The target is a YlxR family protein from Arthrobacter, and the binder is an antibody Fv. The site spans helix, strand and loop, mixing charged side chains with histidines and hydrophobic patches.

Target sequence: MQQRAPEAAPPQRTCIGCRRREDQAVLLRLAVEEIGGVATVVVDPVRRRPGRGAWMHHEPECVELAVKRHAFGRAFRAKVDSSAVVDQFRAHDEAATTAGPRHTNRPT

Starting design: VH: QVQLVQSGAEVKKPGASVKVSCKAFGYNFTLYPLHWVRQAPGQGLEWVGWIIPLVGISNYAQKFQGRVTMTRDTSISTAYMELSRLRSDDTAVYYCARLRMLRPSSPIWGQGTMVTVSS VL: DIQMTQSPSSVSASVGDRVTIACRASESIDDRLNWYQQRPGKAPQLLIYAATKLKSGVPSRFSGSGSGTDFTLTINSLQPEDFATYYCQQIYSYPLTFGGGTKLEIK

In silico complex, binder last:
């Protein structure tokens, strides 16, 4: 078994949001999984899901750019449901509401 | 006000482990990567790694692979860095920082945690 | 990884002097460069972002210039409170790497 040279560069990927190229190690991989008959975009943190991947920074600005640019459908070349991934990154500040148990006042 | 507040100073012996905490205030902790950066006395800033709080994925500098673990508890908006098998050259101030590529004008740094490793 | 080379490693200067600190990136980072000031015992404080833009509250004697690979921080009319260490940092791609630092000694 031939040992691969340590200087072999890891693959570069383009963030679908901001379009910057990065070492794939620093990006989240997104994949498509069929859930209830719907092609659904999911986060693939261990990078083992089969099929076409898309890559994106873990920053809310990149998620918003991907939405604005219709990048999920373009990246996967299909109509896909990206709402679950988008909602994860759009998590609302639940502490700003007065509902439920709340411990802290917002500093400001 | 957005801020990061770190746990207090630690004194450890070689071979021990240390776990430093970093609690976020004033922003949604899960939306941004959190970085750990250290600085040995009289030395420059050295990146240790980062964690993605939403999914718990972390990435470490090669020099720390196998000795550092970064975790978080999103319910209390707190990140942790644990460094094991401590050596005297791990003596440093350890910072957590929220660093943003697309909004560079608003980095947030914790106050730092001094970790001293001595026999 | 993008390597950031900072020079000089230290400089000794008098109050009122003009000091120039250089930072070079191993590949183009456009304008994605921050400059920090760090006083002893304190966390780094942002001075300049996007290579040239002063953070609010930073005195106008600080200025940044450059793009691509070569960047400069300039302090006009050095003041005693400017005694500190200065770092550049690229924010173009991960890992977000730092220059080695420049220690400014007032003398």
């Amino acid at each position: 078994m031939q040992q691969r040279a340590p200087e072999a560069a890891p693959p570069q990927r383009t963030c679908i949001g901001c379009r910057r190229r990065e070492d794939q190690a620093v990006l989240l991989r997104l994949a498509v999984e069929e859930i209830g008959g719907v092609a659904t975009v999911v986060v693939d943190p261990v990078r083992r899901r089969p099929g076409r991947g898309a890559w994106m920074h873990h920053e809310p600005e990149c998620v918003e750019l991907a939405v604005k640019r219709h990048a999920f459908g373009r990246a996967f070349r299909a109509k896909v449901d990206s709402s679950a991934v988008v909602d994860q990154f759009r998590a609302h500040d639940e502490a700003a509401t007065t509902a439920g148990p709340r411990h802290t006042n917002r500093p400001t | 006000q957005v801020q990061l507040v770190q746990s207090g100073a630690e004194v450890k012996k070689p071979g021990a482990s240390v776990k430093v905490s970093c609690k976020a205030f004033g922003y949604n902790f899960t939306l941004y990567p959190l970085h750990w950066v250290r600085q040995a006395p009289g030395q420059g800033l050295e990146w240790v790694g980062w964690i993605i709080p939403l999914v718990g994925i972390s990435n470490y500098a090669q020099k720390f692979q196998g000795r550092v673990t970064m975790t978080r508890d999103t319910s209390i908006s707190t990140a942790y860095m644990e460094l094991s098998r401590l050596r005297s050259d791990d003596t440093a101030v350890y910072y957590c920082a929220r660093l943003r590529m697309l909004r560079p004008s608003s980095p947030i740094w914790g106050q730092g945690t001094m970790v001293t490793v001595s026999s | 990884d993008i390597q950031m080379t900072q020079s000089p490693s230290s400089v000794s200067a008098s109050v009122g002097d003009r000091v120039t600190i250089a930072c070079r990136a191993s590949e183009s980072i456009d304008d994605r460069l921050n400059w920090y000031q760090q006083r002893p015992g304190k966390a780094p404080q942002l001075l300049i972002y996007a290579a040239t833009k002063l953070k609010s509250g930073v005195p106008s004697r600080f200025s940044g210039s450059g793009s691509g690979t070569d960047f400069t921080l300039t302090i006009n009319s050095l003041q005693p409170e400017d005694f500190a260490t200065y770092y550049c940092q690229q924010i173009y791609s991960y890992p977000l790497t730092f220059g080695g630092g420049t220690k400014l000694e007032i003398k």

Numbering runs sequentially along each chain, without an antibody scheme. Initially, the heavy chain covered target H57 through E61 and nearby V26, L28 and F89, while the light chain reached R20 and E22. All structures and binding effects described here were predicted by computation, and none was measured.

## Trial 1: light-chain 93

Light-chain S93G, in CDR-L3, scored below the starting design. The serine had only grazed target E22, yet the variant could not be placed reliably. So slight a contact explains little, though glycine may have loosened the loop.

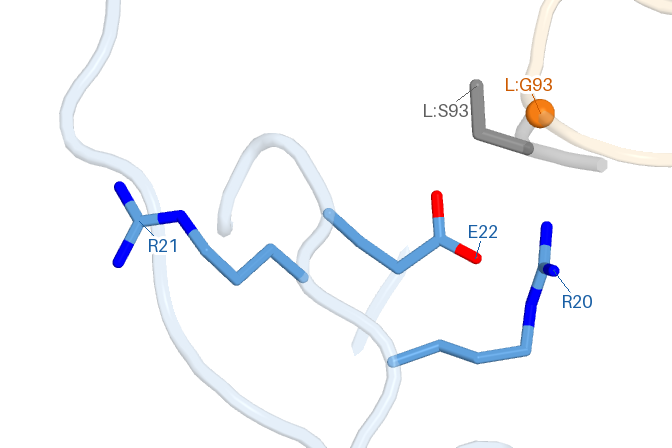
Light-chain S93G beside target R20, R21 and E22, with the old side chain gray, the new one orange and the target blue. Throughout, dashed lines are the polar contacts of just the one model drawn; the text counts only contacts that most of the models share.

## Trial 2: heavy-chain 32, 52 and 102

Heavy-chain Y32F, I52V and L102D together scored below the start. The original residues had rested on target P60, on L28 and H58, and on C18 and E61, respectively, and no dependable complex emerged without them. Aspartate near E61 could have been repelled, but its effect was not isolated.

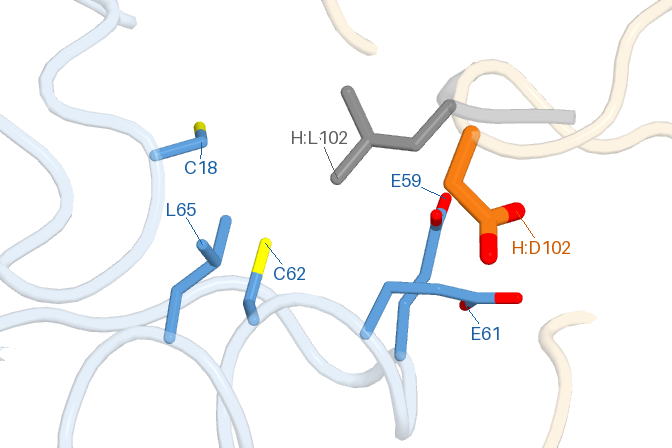
Heavy-chain L102D, laid onto the earlier pose, with target C18, E59 and E61.

## Trial 3: heavy-chain 101

With heavy-chain M101K in CDR-H3, the variant scored below the start. Methionine had lain against target H57, whereas lysine left the binding geometry uncertain. Perhaps its compact charge found no well-placed partner to repay the cost of shedding water.

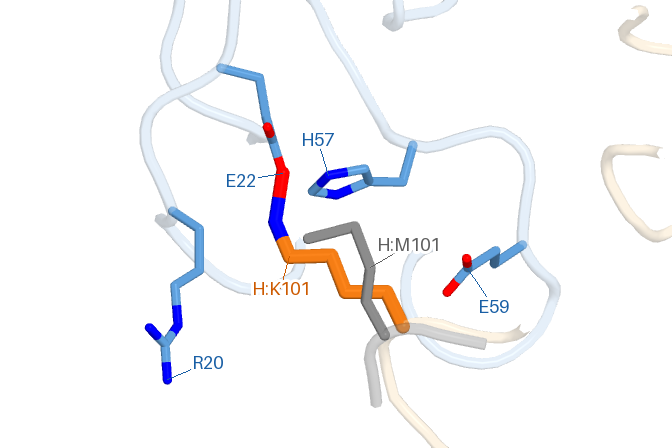
Heavy-chain M101K among target R20, E22, H57 and E59.

## Trial 4: heavy-chain 52

Heavy-chain I52S, in CDR-H2, scored far above the start and gave the new working design. Isoleucine had pressed against target L28 and H58; serine stayed against H58 and hydrogen-bonded to it. Heavy-chain W50 also reached H58 and heavy-chain M101 met E59, although heavy-chain T30 lost its backbone bond to H58 and heavy-chain L31 left P60. A small polar residue probably let the target histidine settle in more comfortably.

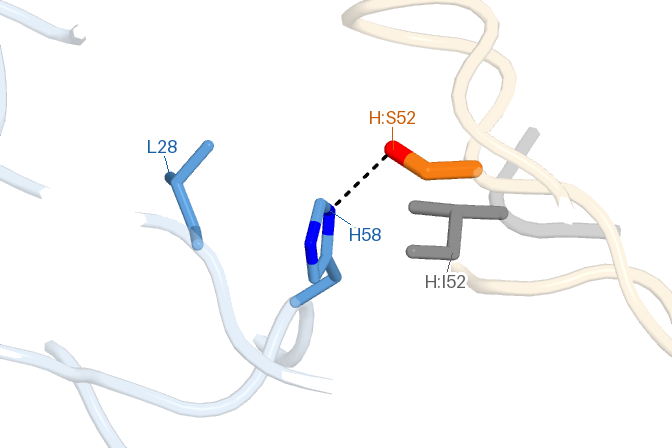
Heavy-chain I52S with target L28 and H58.

## Trial 5: heavy-chain 28

Heavy-chain N28T, in CDR-H1, scored level with the working design and was not kept. Asparagine had brushed target H92, and threonine did little more, skimming A91 as well. Elsewhere, a heavy-chain backbone bond to target H58 returned while another to E59 disappeared.

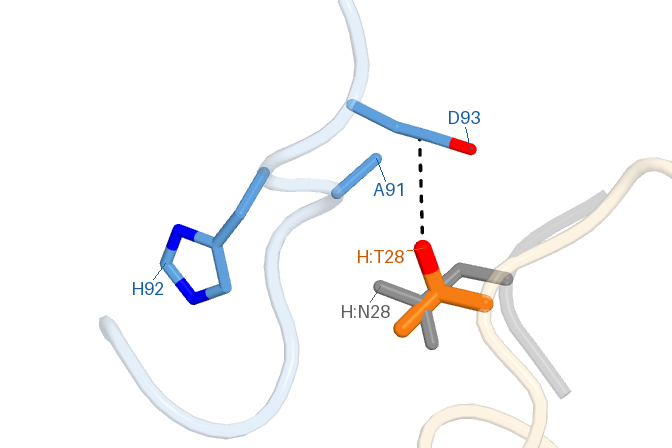
Heavy-chain N28T near target A91, H92 and D93.

## Trial 6: heavy-chain 106

Heavy-chain S106Q made no appreciable difference and was set aside. Neither side chain held a lasting contact with the target, so this CDR-H3 position apparently had little to contribute.

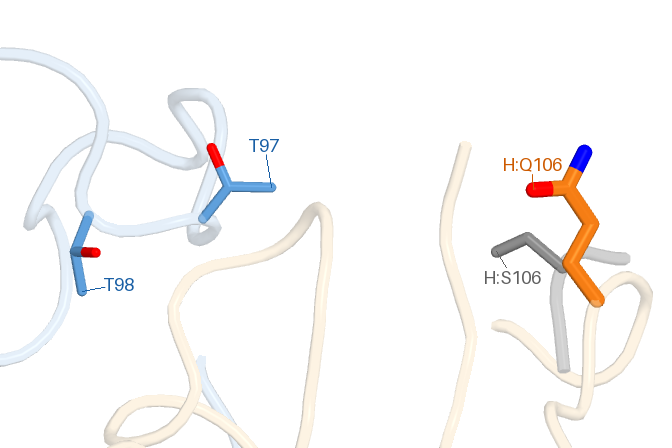
Heavy-chain S106Q with target T97 and T98.

## Trial 7: heavy-chain 31, light-chain 32 and 93

Heavy-chain L31F with light-chain R32K and S93R scored about the same as the working design, which stood. Phenylalanine traded leucine's contacts with target F89 and A91 for Q88 and H92, and its backbone bonded to H58. The new arginine leaned on target E22, but the lysine put positive charge near target R20. Gains and costs may have cancelled.

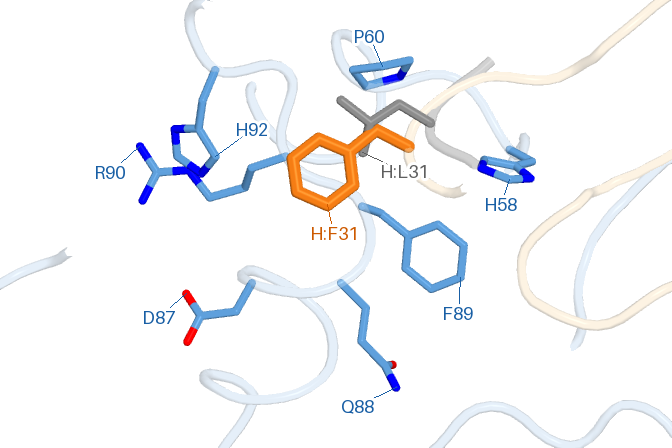
Heavy-chain L31F amid target H58, Q88, F89 and H92.

## Trial 8: heavy-chain 102

Heavy-chain L102P scored far below the working design. Leucine had lain along target E61, and the proline variant found no convincing placement. Proline restricts the backbone and lacks an amide hydrogen, so it may have distorted CDR-H3 besides removing that contact.

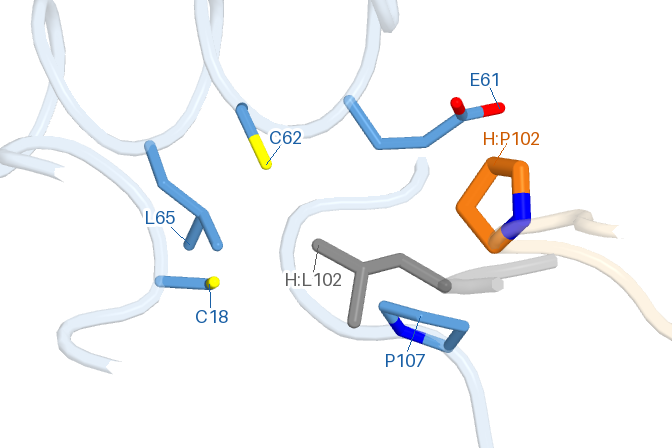
Heavy-chain L102P, laid onto the earlier pose, with target C18, E61 and L65.

## Trial 9: light-chain 32

Light-chain R32F, in CDR-L1, scored above the working design and was carried forward. The arginine had no stable partner and, in the starting complex, had sat near the like-charged target R20. Phenylalanine rested against R20, the antibody shifted, and light-chain Y92 gained a backbone hydrogen bond to the same residue. An uncharged aromatic face plausibly suited this basic region better.

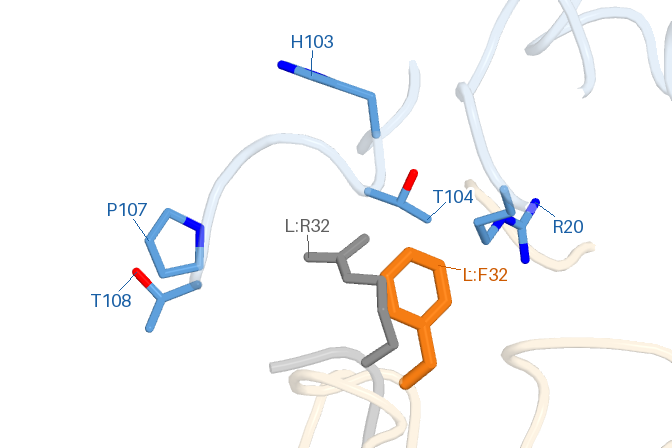
Light-chain R32F with target R20, H103 and T104.

## Trial 10: heavy-chain 102

The heavy-chain L102E variant scored far below the working design. Glutamate kept leucine's contact with target E61 and formed a salt bridge to R20, but the complex shifted and heavy-chain R103 came off E61. Repulsion between the neighbouring carboxylates probably outweighed the new bridge.

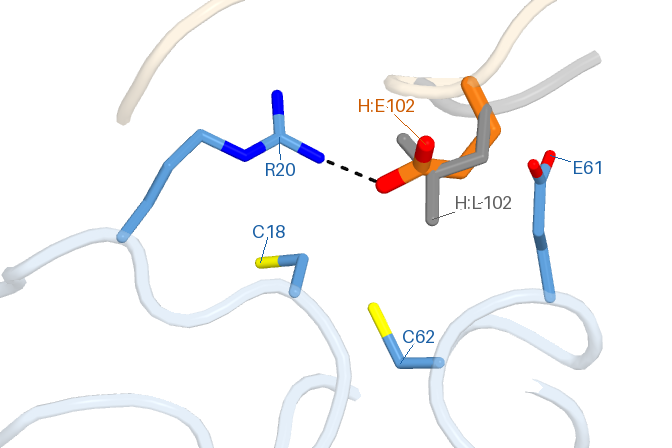
Heavy-chain L102E, with the old binder laid onto the new pose, beside target C18, R20 and E61.

## Trial 11: heavy-chain 31 and 55, light-chain 93

Combining heavy-chain L31G and V55L with light-chain S93R scored above the working design, and all three substitutions were kept. Glycine gave up leucine's hold on target F89 and A91, while the new leucine at 55 covered L28 and F89, where valine had touched P45. The arginine made firmer contact with target E22 than serine had.

Heavy-chain N28 now hydrogen-bonded to target A91 and D93, and heavy-chain Y32 settled against A91, although heavy-chain S52 lost its hydrogen bond to H58. Removing bulk may have let CDR-H1 approach as CDR-H2 filled the hydrophobic patch, but no single substitution can take the credit.

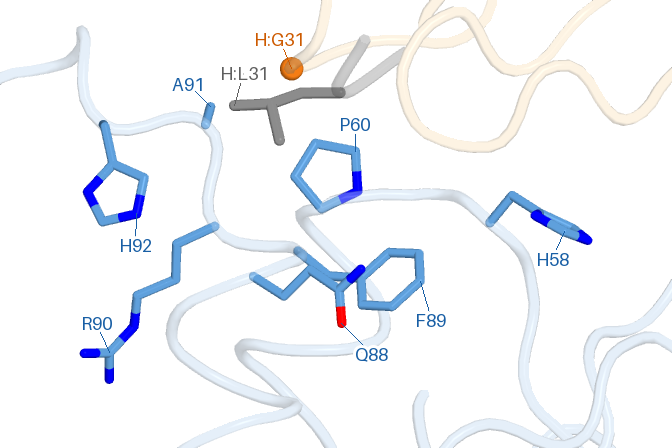
Heavy-chain L31G with target P60, F89 and A91.

## Trial 12: heavy-chain 103

Heavy-chain R103M scored on a par with the working design, so arginine stayed. Methionine preserved the contacts with target E61 and P101 and added G100, but forfeited salt bridges to E64 and E94. Those bridges seemingly offered little that nonpolar contact could not replace.

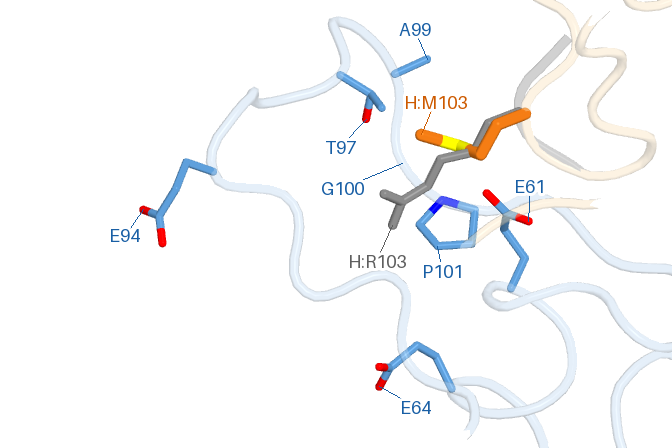
Heavy-chain R103M among target E61, E64, E94, G100 and P101.

## Trial 13: heavy-chain 101

Heavy-chain M101R scored above the working design and was adopted. Methionine had touched target R20 and E59. Arginine lay against H57 and E59, hydrogen-bonding to the histidine and forming a salt bridge with the glutamate, despite the like charge of R20 nearby. Since lysine had fared poorly here, albeit in an earlier background, the reach and hydrogen-bonding geometry of the guanidinium probably mattered more than charge alone.

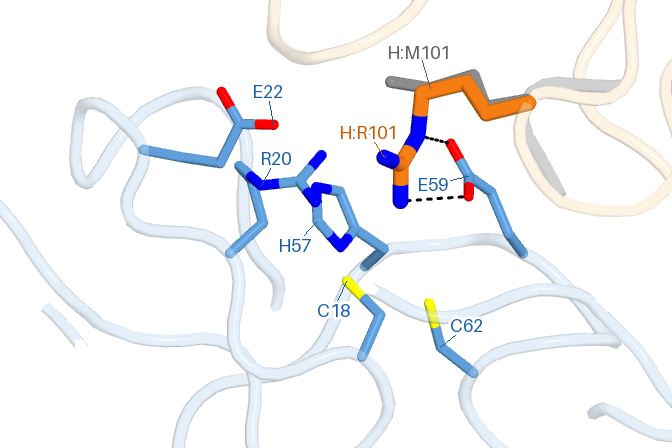
Heavy-chain M101R with target R20, H57 and E59.

## Trial 14: heavy-chain 32, 55 and 101

Together, heavy-chain Y32W, L55N and R101Y scored far below the working design. Tyrosine 32 had contacted target P60 and A91 and bonded to D93, leucine had covered L28 and F89, and arginine had paired with E59. The variant had no trustworthy placement. Losing the hydroxyl, the hydrophobic cover or the charge could each have contributed.

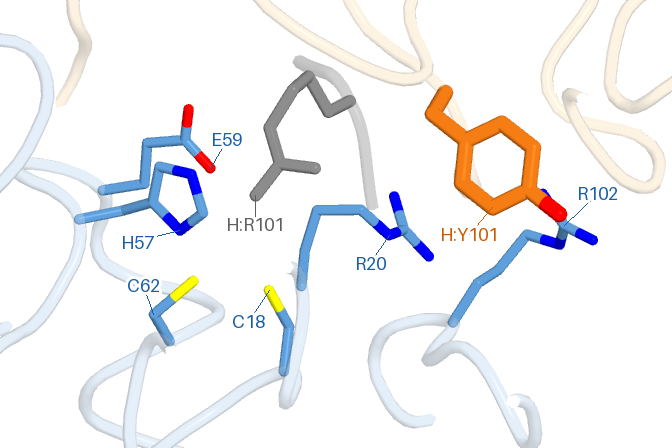
Heavy-chain R101Y, laid onto the earlier pose, with target R20, H57 and E59.

## Trial 15: heavy-chain 100, light-chain 30 and 94

A variant carrying heavy-chain R100Y and light-chain D30N and Y94W scored far below the working design. The arginine had bridged to target E61, and the aspartate had hydrogen-bonded to T104. Light-chain Y94 had nestled among target E22, V26 and H57 while bonding to E22 and E59. Tryptophan may have been too large there, but without a reliable complex or separate variants the cause remained open.

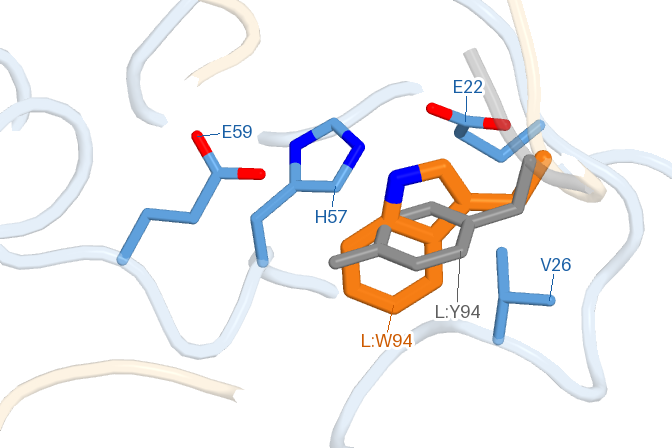
Light-chain Y94W among target E22, V26, H57 and E59.

## Trial 16: light-chain 93

Light-chain S93R had been carried forward, and the further substitution R93K scored much the same as the working design, which was left unchanged. Lysine lay against target R20 just as arginine had, suggesting that either long side chain would serve.

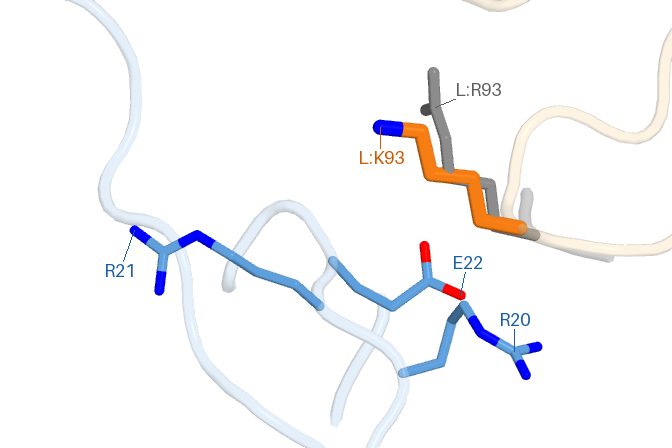
Light-chain R93K beside target R20, R21 and E22.

## Trial 17: heavy-chain 27 and 31, light-chain 93

Heavy-chain Y27I and G31H with light-chain R93K scored roughly even with the working design and were not retained. Isoleucine lost tyrosine's glancing contact with target D93, and lysine again rested on R20. Histidine, unlike glycine, sat against target F89 and A91 and bonded to the Q88 backbone. Heavy-chain Y32 lost its hydrogen bond to D93, possibly offsetting that gain.

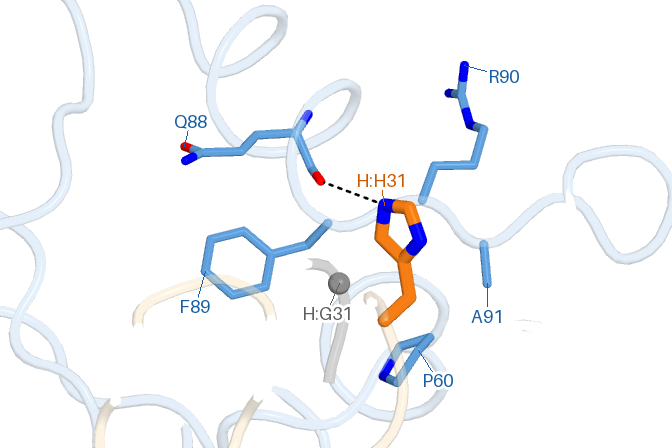
Heavy-chain G31H with target Q88, F89 and A91.

## What the predictions favor

The best design came from trial 13 and scored far above the start, with a confidently predicted interface. It carried heavy-chain L31G, I52S, V55L and M101R, and light-chain R32F and S93R.

Final design: VH: QVQLVQSGAEVKKPGASVKVSCKAFGYNFTGYPLHWVRQAPGQGLEWVGWISPLLGISNYAQKFQGRVTMTRDTSISTAYMELSRLRSDDTAVYYCARLRRLRPSSPIWGQGTMVTVSS VL: DIQMTQSPSSVSASVGDRVTIACRASESIDDFLNWYQQRPGKAPQLLIYAATKLKSGVPSRFSGSGSGTDFTLTINSLQPEDFATYYCQQIYRYPLTFGGGTKLEIK

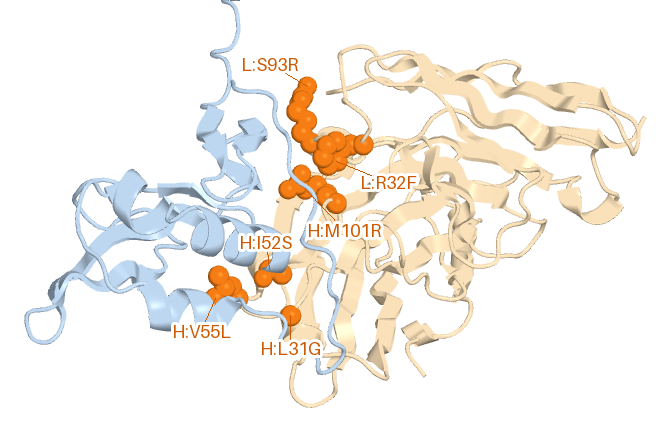
The final complex, with the target pale blue, the binder pale orange and side chains that differ from the start as orange spheres.

The predictions favor a binder centred on target H57 through E61. In the heavy chain, that means a small polar residue at 52 beside H58, arginine at 101 for H57 and E59, and leucine at 102 against E61. They also favor phenylalanine at light-chain 32, facing target arginines: R20 when introduced, R102 in the final model.

Evidence from combined substitutions, which is less direct, supports heavy-chain L55 over target L28 and F89, heavy-chain Y32 at D93 with glycine preceding it, heavy-chain R100 at E61, and light-chain Y94 between E22 and E59. Heavy-chain 28, 103 and 106 tolerated the replacements tried, and light-chain 93 accepted arginine or lysine.

The predictions argue against proline or an acid at heavy-chain 102, lysine at heavy-chain 101 and glycine at light-chain 93. Because acids and bases sit close together on this surface, an added charge has to suit its neighbours as well as its salt-bridge partner.